Engineer: The target is an AAA family ATPase; the sequence may be one domain of it.
Target sequence: MKPAIFFISGTSGSGKSTLVELLKKKLLIVKVYDLDEEGVPEGADENWRRMKTNYWLEKAVNYFSKGKSTIICGVIVPEEVKNCPNYSNLLNVNYGFIRIDETEIRRRLNLRDWSSEQVEGNVIWAQHLERYVKAEKNHLIVDGVKNSPTELAEKFTEWIKKEIESF
Starting binder, a 68-residue minibinder: KKKRRSSEDRRFQRRFRSFMARLRKLLKKLDSSDSSSSSSDELHRLIPRELRRFQDLLYQYRRLRRRQ

The two are predicted to dock like this:
């Protein structure tokens, strides 16, 4: 069994935090992190992002020696992962995405009283991030509108177990 | 109605507005550009970077709101 790392993304309002909680309960031998709990310093640039992403890759390698795979949830761009020094040390990198269509993104974020600029930016981000994830060989996209939180977690769990077993 | 930290909230909203103005211009240029040109390559590099910056700003704003 080789080390596996899973990057699971979605825009604000997609249910990432709930998914993190459920995955922790379903996958006891997998370390699950929520990037939204960490700060981003003002002035952070591409180098800071590369170093931070590489830090997460180092953690994944370390947990493999303990028999554990790693799931990282948050705002993750595949090219940022690929530009890390530790990327060449990984053989099993996987990308997940919680899809929320534009109409539902607008509905959910307007209920939170987000400004039109914040809502529009999230719509654009979701569209582009989905495209980046779809371009990866190993990916899973799950519809976050058609699936309840429990169904989302079940589908991601099945995928994660399958990818770990096949490696 | 009491508005605590409204000046800080207004500052964030101006930054979001400024960012969205930049992003709309980049997307418009991409839609009109030749897909094989060096301009198109630069836009494909710049747009993810701006979207990342948007998300980072949004995270900072969400943490401010949670402190409330």
């Amino acid at each position: 069994m080789k080390p596996a790392i899973f990057f699971i993304s979605g825009t604000s309002g997609s249910g990432k935090s709930t998914l993190v909680e459920l995955l922790k309960k379903k996958l006891l031998i997998v370390k699950v992190y929520d990037l939204d709990e960490e700060g981003v310093p003002e002035g952070a640039d591409e180098n800071w992002r590369r170093m931070k992403t590489n830090y997460w890759l180092e953690k994944a390698v370390n947990y493999f020696s303990k028999g554990k795979s790693t799931i990282i949830c948050g705002v993750i761009v595949p090219e940022e992962v690929k530009n890390c020094p530790n990327y060449s040390n990984l053989l099993n990198v996987n990308y997940g995405f919680i899809r929320i269509d534009e109409t539902e993104i607008r509905r959910r974020l307007n209920l939170r009283d987000w400004s039109s600029e914040q809502v529009e930016g999230n719509v654009i981000w979701a569209q582009h991030l989905e495209r980046y994830v779809k371009a990866e060989k190993n990916h899973l996209i799950v519809d976050g509108v058609k699936n309840s939180p429990t169904e989302l977690a079940e589908k991601f769990t099945e995928w994660i177990k399958k990818e770990i077993e096949s490696f | 109605k009491k508005k605590r930290r409204s000046s800080e909230d207004r500052r964030f909203q101006r930054r979001f507005r400024s960012f969205m103005a930049r992003l709309r211009k980049l997307l418009k240029k991409l839609d009109s550009s030749d897909s094989s040109s060096s301009s198109s390559d630069e836009l494909h590099r710049l747009i993810p970077r701006e979207l990342r910056r948007f998300q980072d700003l949004l995270y900072q704003y969400r943490r401010l709101r949670r402190r409330q």

Analyst: Every structure and every effect on binding discussed here comes from a structure prediction model's scoring of the interface; nothing is measured.

Engineer: Take the starting binder as the parent, meaning the best design so far. With Leu51Pro/Phe54Leu, does the binder become less sticky toward the target?

Analyst: Both residues sit on the binder's second helix. In the parent, Leu51 packs against the target's Trp125 and His128, and Phe54 against its Gln118, Gly121 and Asn122. Yes, it is predicted to be far less sticky, so the parent stays. The model no longer places either new side chain with confidence. Proline tends to disrupt a helix, which may be the main damage, though the pair can't be separated.

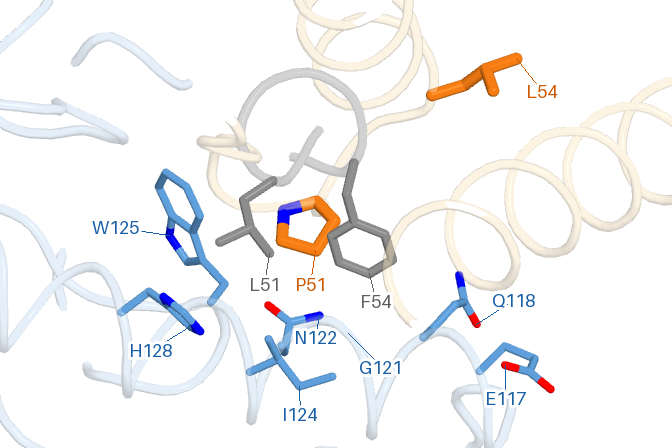
Leu51Pro/Phe54Leu laid onto the earlier design's pose, with the old side chains gray, the new ones orange and the target's residues, including Gln118, Trp125 and His128, blue. Here and below, any dashes link polar atoms that lie close in one sampled model; the discussion ignores those that don't recur across predictions.

Engineer: Good or bad for binding: Arg49Asp/Phe54Pro/Tyr59Met?

Analyst: All three are on helix 2. Arg49 packs on the target's Glu46, and Phe54 covers Gln118, Gly121 and Asn122. Tyr59 hydrogen-bonds to the backbone of the target's Asp36 and packs on Asp36, Gly39 and Val40. Bad, by a wide margin in the predictions; the parent is kept. Again the new side chains have no reliable placement. A proline within the helix is a plausible cause, but three changes came at once.

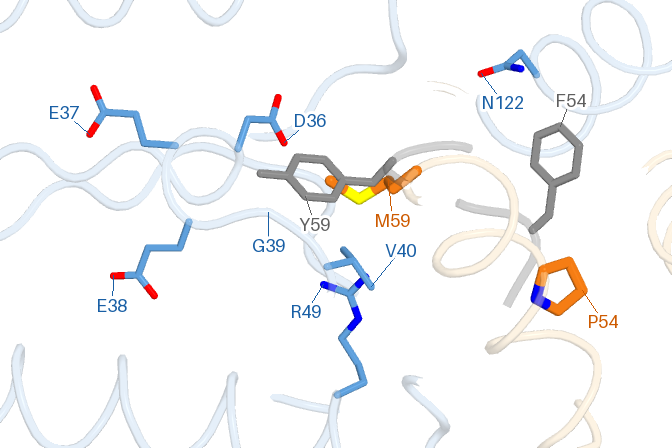
Tyr59Met and Phe54Pro, with the target's Asp36, Gly39, Val40 and Asn122 among the residues drawn.

Engineer: Does the Gln13Tyr/Met20Asn/Arg52Trp mutant gain or lose affinity compared with the parent?

Analyst: On helix 1, Gln13 hydrogen-bonds to the target's Ser115, and Met20 packs on Glu117, Glu120 and Gly121. On helix 2, Arg52 forms a salt bridge with the target's Glu80 and a hydrogen bond to the backbone of Val75. The mutant is predicted to lose affinity, so the parent stands. The binder shifts: Tyr13 packs on Ser115, Asn20 hydrogen-bonds to the backbone of Glu117, and Trp52 rests on Asp45 and Arg49. One likely cost is the salt bridge, which an uncharged tryptophan can't make.

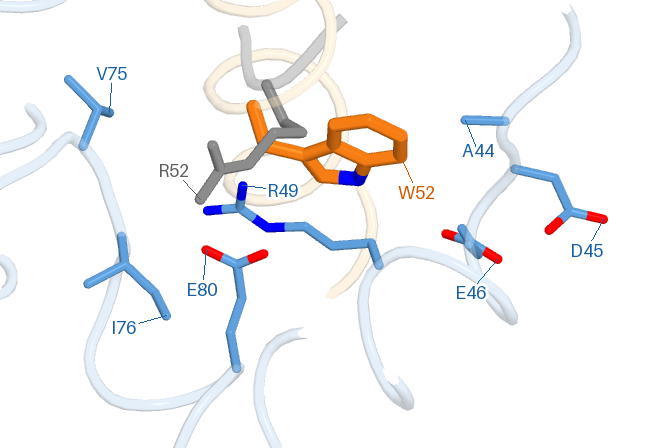
Arg52Trp, with the target's Asp45, Arg49, Val75 and Glu80 among the residues drawn.

Engineer: How does Leu23Phe/Ile47Ala/Leu58Ala fare against the target compared with the parent?

Analyst: Leu23, on helix 1, packs on the target's Ile124. On helix 2, Ile47 only grazes His128, while Leu58 packs on Trp114 and Gln118. The mutant fares far worse by prediction and is dropped. None of the new side chains is placed confidently. Alanine at 58 is probably too small to cover Trp114, but the trial doesn't isolate that substitution.

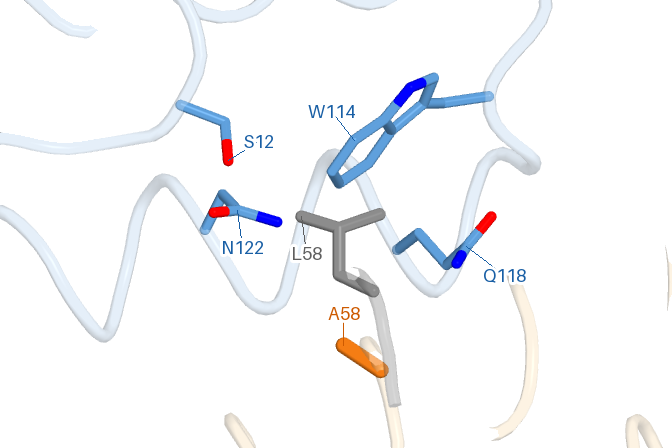
Leu58Ala, with the target's Ser12, Trp114, Gln118 and Asn122.

Engineer: What would you expect if Glu42Arg/His44Glu were applied to the parent?

Analyst: These lie near the start of helix 2, and neither old residue has a steady contact with the target. Expect stronger binding, according to the predictions; this mutant becomes the new parent. Glu44 now forms a salt bridge with the target's Arg131, and the binder's Ile47 packs on His128. Arg42 still touches nothing steadily. The new pairing of opposite charges is the likeliest reason, though the two substitutions were not tried apart.

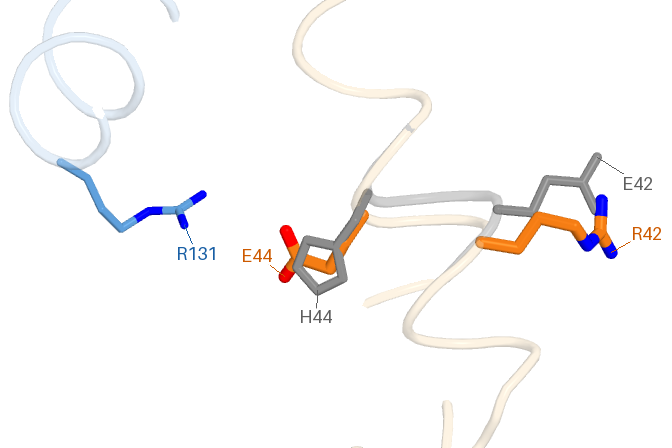
His44Glu and Glu42Arg, with the target's Arg131.

Engineer: Is Leu23Phe/Tyr59Pro worth pursuing for binding?

Analyst: Leu23 packs on the target's Ile124. At the other end of the interface, Tyr59 contacts Asp36, Gly39 and Val40 and hydrogen-bonds to the backbone of Asp36. No, it is predicted to bind far worse, and the parent is unchanged. Neither replacement settles into a dependable position. Proline's poor fit within a helix may explain this, but Leu23Phe could contribute too.

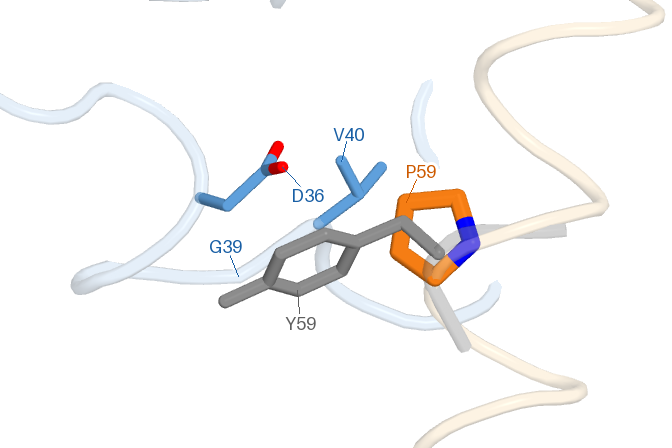
Tyr59Pro, with the target's Asp36, Gly39 and Val40.

Engineer: With Leu27Met/Phe54Glu, does the binder become less sticky toward the target?

Analyst: Leu27, on helix 1, packs on the target's Ile124; Phe54 packs on Gln118, Gly121 and Asn122. Yes, much less sticky in the predictions, so the parent remains. The contacts of both new residues can't be read reliably. Glutamate swaps a greasy aromatic ring for a charge, which probably hurts, though Leu27Met came along with it.

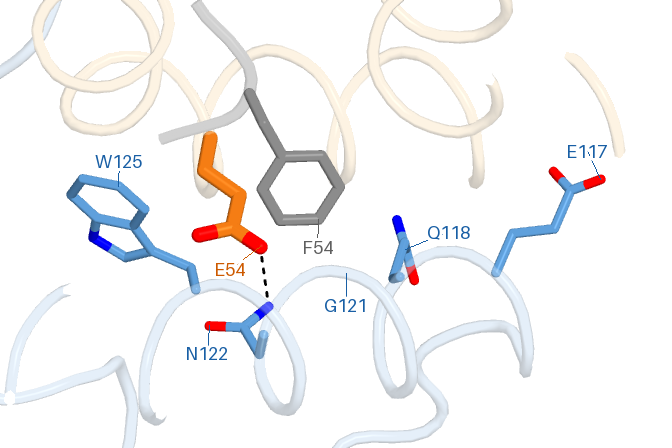
Phe54Glu, with the target's Glu117, Gln118, Gly121, Asn122 and Trp125.

Engineer: Good or bad for binding: Met20His/Leu27Gln?

Analyst: Both are on helix 1, where Met20 packs on the target's Glu117, Glu120 and Gly121, and Leu27 on Ile124. Bad, the model predicts, and the parent is retained. His20 keeps only Glu117, and Gln27 makes just a marginal contact with His128. The binder's Arg24 also loses its salt bridge with Glu120. Two polar side chains probably replace the lost hydrophobic packing poorly.

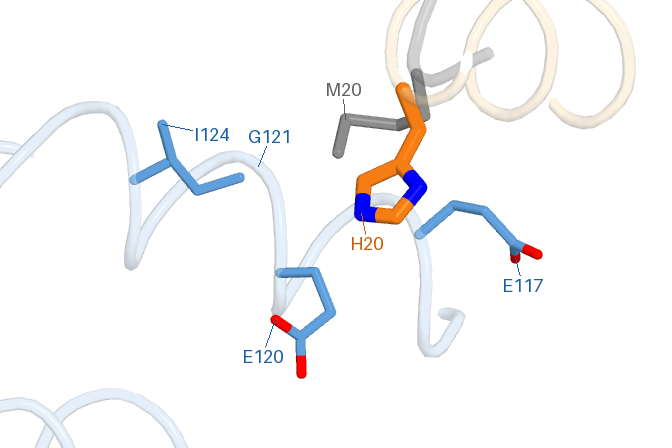
Met20His, with the target's Glu117, Glu120, Gly121 and Ile124.

Engineer: Does Met20Glu/Leu51Ile gain or lose affinity compared with the parent?

Analyst: Met20 packs on the target's Glu117, Glu120 and Gly121, and Leu51 on Trp125 and His128. It loses a great deal of affinity by prediction; the parent holds. Ile51 keeps both of leucine's partners, whereas Glu20 has only slight contact with Glu117 and Glu120. Putting a negative charge beside two others is the likely fault, even though Phe54 and Gln55 of the binder pick up contacts with Trp125.

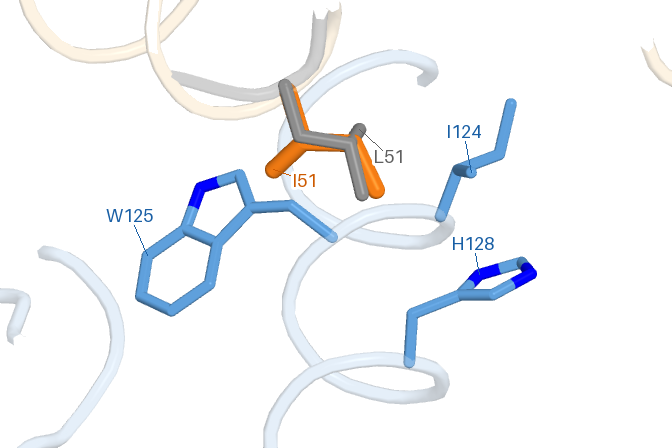
Leu51Ile, with the target's Ile124, Trp125 and His128.

Engineer: How does Pro48Leu/Tyr59Asp fare compared with the parent?

Analyst: Pro48, early in helix 2, packs on the target's Tyr132. Tyr59 packs on Asp36, Gly39 and Val40 and hydrogen-bonds to the backbone of Asp36. The mutant is predicted to fare about equally, so it is not carried forward. Leu48 moves to Val77 and Glu79; Asp59 keeps Gly39 and Val40 and hydrogen-bonds to the backbone of Val40. Gains and losses may roughly cancel.

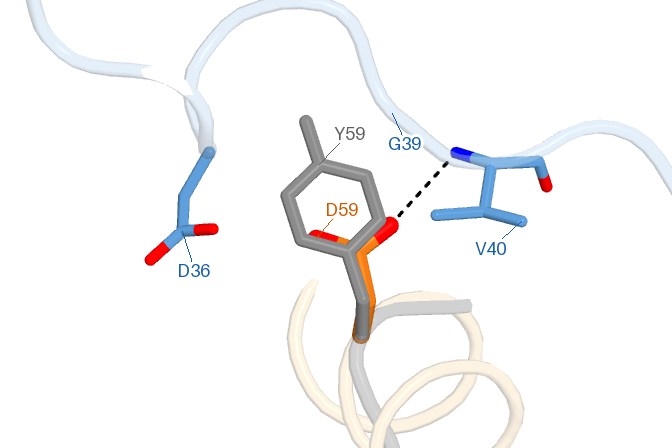
Tyr59Asp, with the target's Asp36, Gly39 and Val40.

Engineer: What would you expect if Met20Gln/Tyr61His were applied to the parent?

Analyst: Met20 packs on the target's Glu117, Glu120 and Gly121; Tyr61, late in helix 2, packs on Gln118. Expect much weaker binding, on the model's evidence, and no change of parent. Gln20 still reaches Glu117 and Glu120, and His61 hydrogen-bonds to Gln118, but the binder's Leu27 loses Ile124. Less hydrophobic surface is a possible reason, yet these contacts don't fully explain so large a drop.

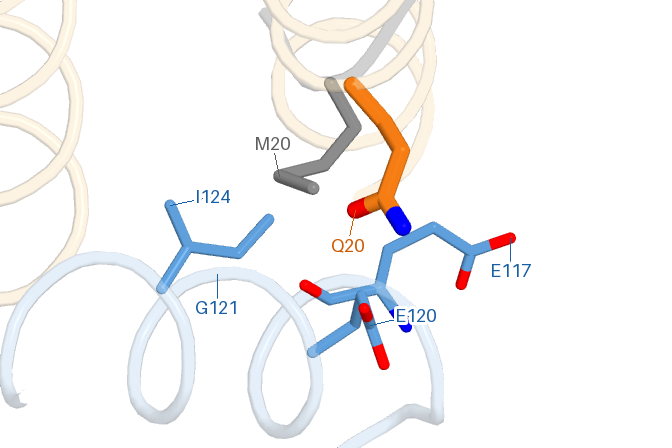
Met20Gln, with the target's Glu117, Glu120, Gly121 and Ile124.

Engineer: Is Arg17Lys/Asp56Tyr/Tyr61Trp worth pursuing for binding?

Analyst: Arg17, on helix 1, packs on the target's Glu117. On helix 2, Asp56 packs on Val40 and forms a salt bridge with Arg49, while Tyr61 packs on Gln118. Yes, it is predicted to bind better and becomes the parent. Lys17 keeps its contact. Tyr56 spreads over Val40, Ala44, Trp48 and Arg49, and Trp61 covers both Trp114 and Gln118. The larger aromatic surface probably helps, but credit can't be divided among the three.

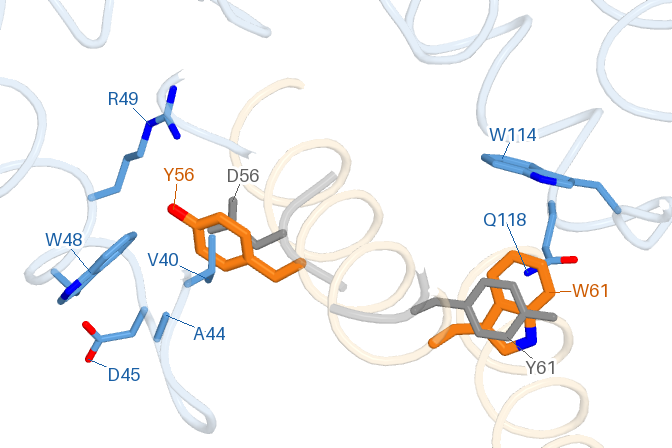
Asp56Tyr and Tyr61Trp, with the target's Val40, Trp48, Arg49, Trp114 and Gln118 among the residues drawn.

Engineer: Now Pro48Leu/Tyr59Asp again, on this new parent. Does the binder become less sticky?

Analyst: Here Pro48 still packs on the target's Tyr132, while Tyr59 packs on Gly39 and Val40 and hydrogen-bonds to the backbone of Val40. No, it is predicted to become stickier, and it is the new parent. Leu48 now reaches Val77, Trp125 and Tyr132, and the binder's Phe54 and Gln55 also engage Trp125. Asp59 keeps Val40 but sits near the like-charged Asp36. The added hydrophobic contact from Leu48 may outweigh that; the surrounding sequence evidently matters, since the same pair was neutral before.

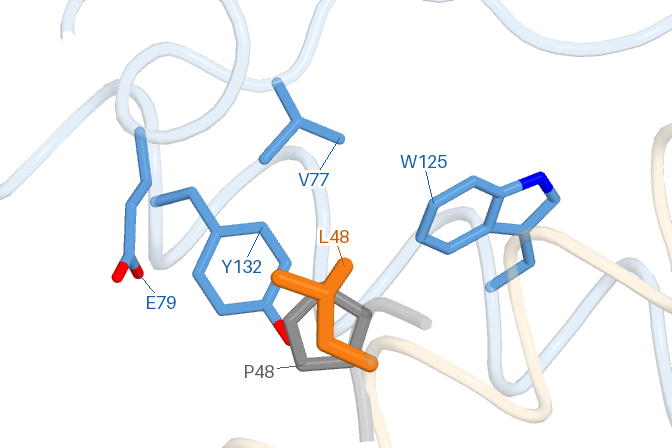
Pro48Leu, with the target's Val77, Glu79, Trp125 and Tyr132.

Engineer: Good or bad for binding: Gln55Trp/Leu58Tyr?

Analyst: Gln55 packs on the target's Val75 and Trp125 and hydrogen-bonds to Trp125; Leu58 packs on Trp114 and Gln118. Bad, and severely so by prediction; the parent stays. Trp55 adds Val40, and Tyr58 hydrogen-bonds to Ser12 but gives up Gln118. Meanwhile the binder's Phe54 loses Trp125, and Arg52 loses its hydrogen bond to the backbone of Val75. Bulkier side chains may be crowding their neighbors.

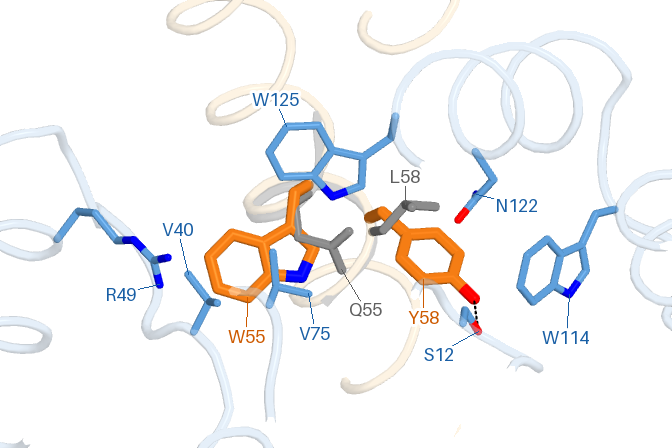
Gln55Trp and Leu58Tyr, with the target's Ser12, Val75, Trp114 and Trp125 among the residues drawn.

Engineer: Does Phe16Met/Arg49Leu/Tyr56Gln gain or lose affinity compared with the parent?

Analyst: Phe16, on helix 1, packs on the target's Gln118, and Arg49 packs on Glu46. Tyr56 lies across Val40, Ala44, Asp45, Trp48 and Arg49, with a hydrogen bond to the backbone of Asp45. It loses affinity heavily in the predictions, and the parent is kept. Met16 holds Gln118 and adds Glu117, but Leu49 and Gln56 have only faint contacts. Losing the aromatic ring at 56 is one likely cause, not isolated from the others.

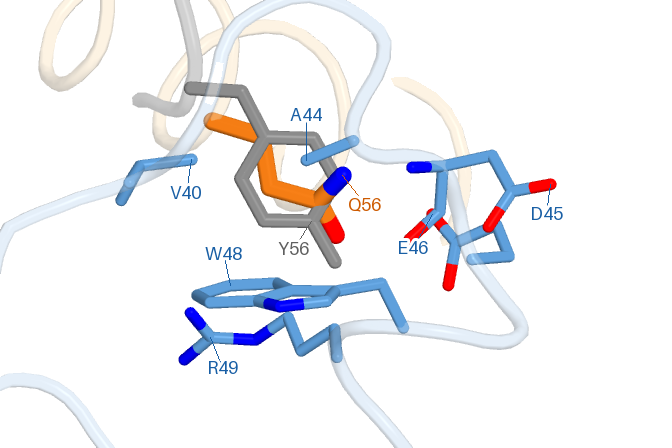
Tyr56Gln, with the target's Val40, Ala44, Asp45, Trp48 and Arg49 among the residues drawn.

Engineer: How does Arg63Ser/Arg65Trp fare compared with the parent?

Analyst: Near the end of helix 2, Arg63 only grazes the target's Gly39, and Arg65 has slight contact with Arg112 and Trp114. The mutant is predicted to fare about equally and is not adopted. Neither Ser63 nor Trp65 makes a steady contact, which fits positions that contribute little either way.

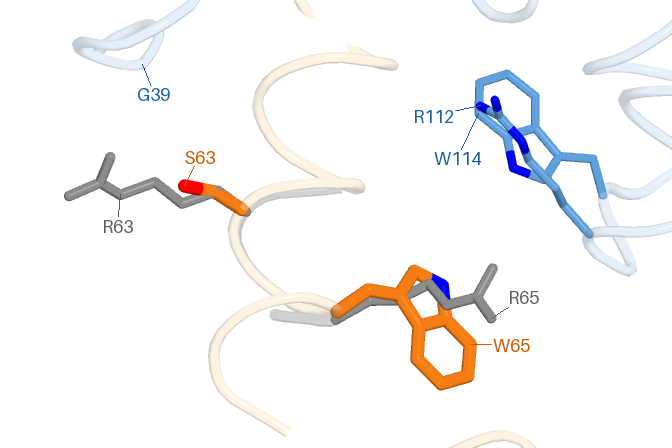
Arg65Trp and Arg63Ser, with the target's Gly39, Arg112 and Trp114.

Engineer: Which design ends up best?

Analyst: The parent that has stood since the second Pro48Leu/Tyr59Asp trial. It carries Arg17Lys, Glu42Arg, His44Glu, Pro48Leu, Asp56Tyr, Tyr59Asp and Tyr61Trp, and is predicted to bind far better than the starting binder.
Final binder: KKKRRSSEDRRFQRRFKSFMARLRKLLKKLDSSDSSSSSSDRLERLILRELRRFQYLLDQWRRLRRRQ

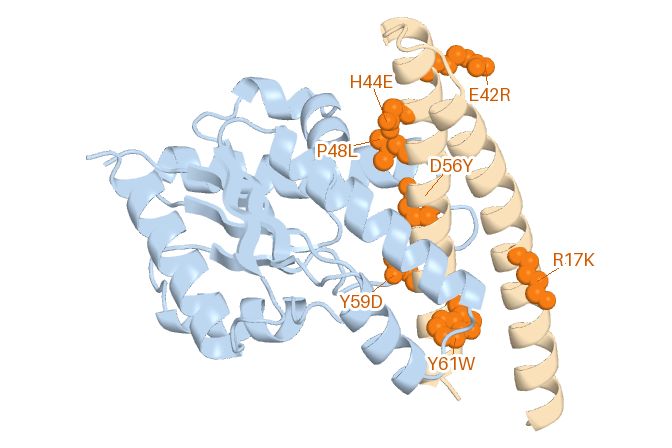
The whole final complex, with the target pale blue, the binder pale orange and the side chains that differ from the start shown as orange spheres.

Engineer: So what does this target want from a binder?

Analyst: The predictions favor a hydrophobic core along both helices. Leu23, Leu27, Leu48, Leu51, Phe54 and Leu58 of the binder meet the target's Ile124, Trp125, His128, Trp114 and their neighbors. Phe54 looks best left aromatic: leucine, proline and glutamate there all came with large predicted losses. Met20 looks best left hydrophobic, since asparagine, histidine, glutamate and glutamine all accompanied losses. Around this core, aromatic residues at 56 and 61 suit the surfaces near the target's Val40 and Trp114, and charges should oppose the target's: Glu44 toward Arg131, Arg24 toward Glu120, Arg52 toward Glu80.

What to avoid is proline at 51, 54 or 59, a negative charge at 20, and probably small or bulkier replacements at 58. Position 59 tolerates aspartate alongside Leu48, but its own effect is unknown. Nearly all these substitutions were tried in combination, so each lesson is a lean, not a proof.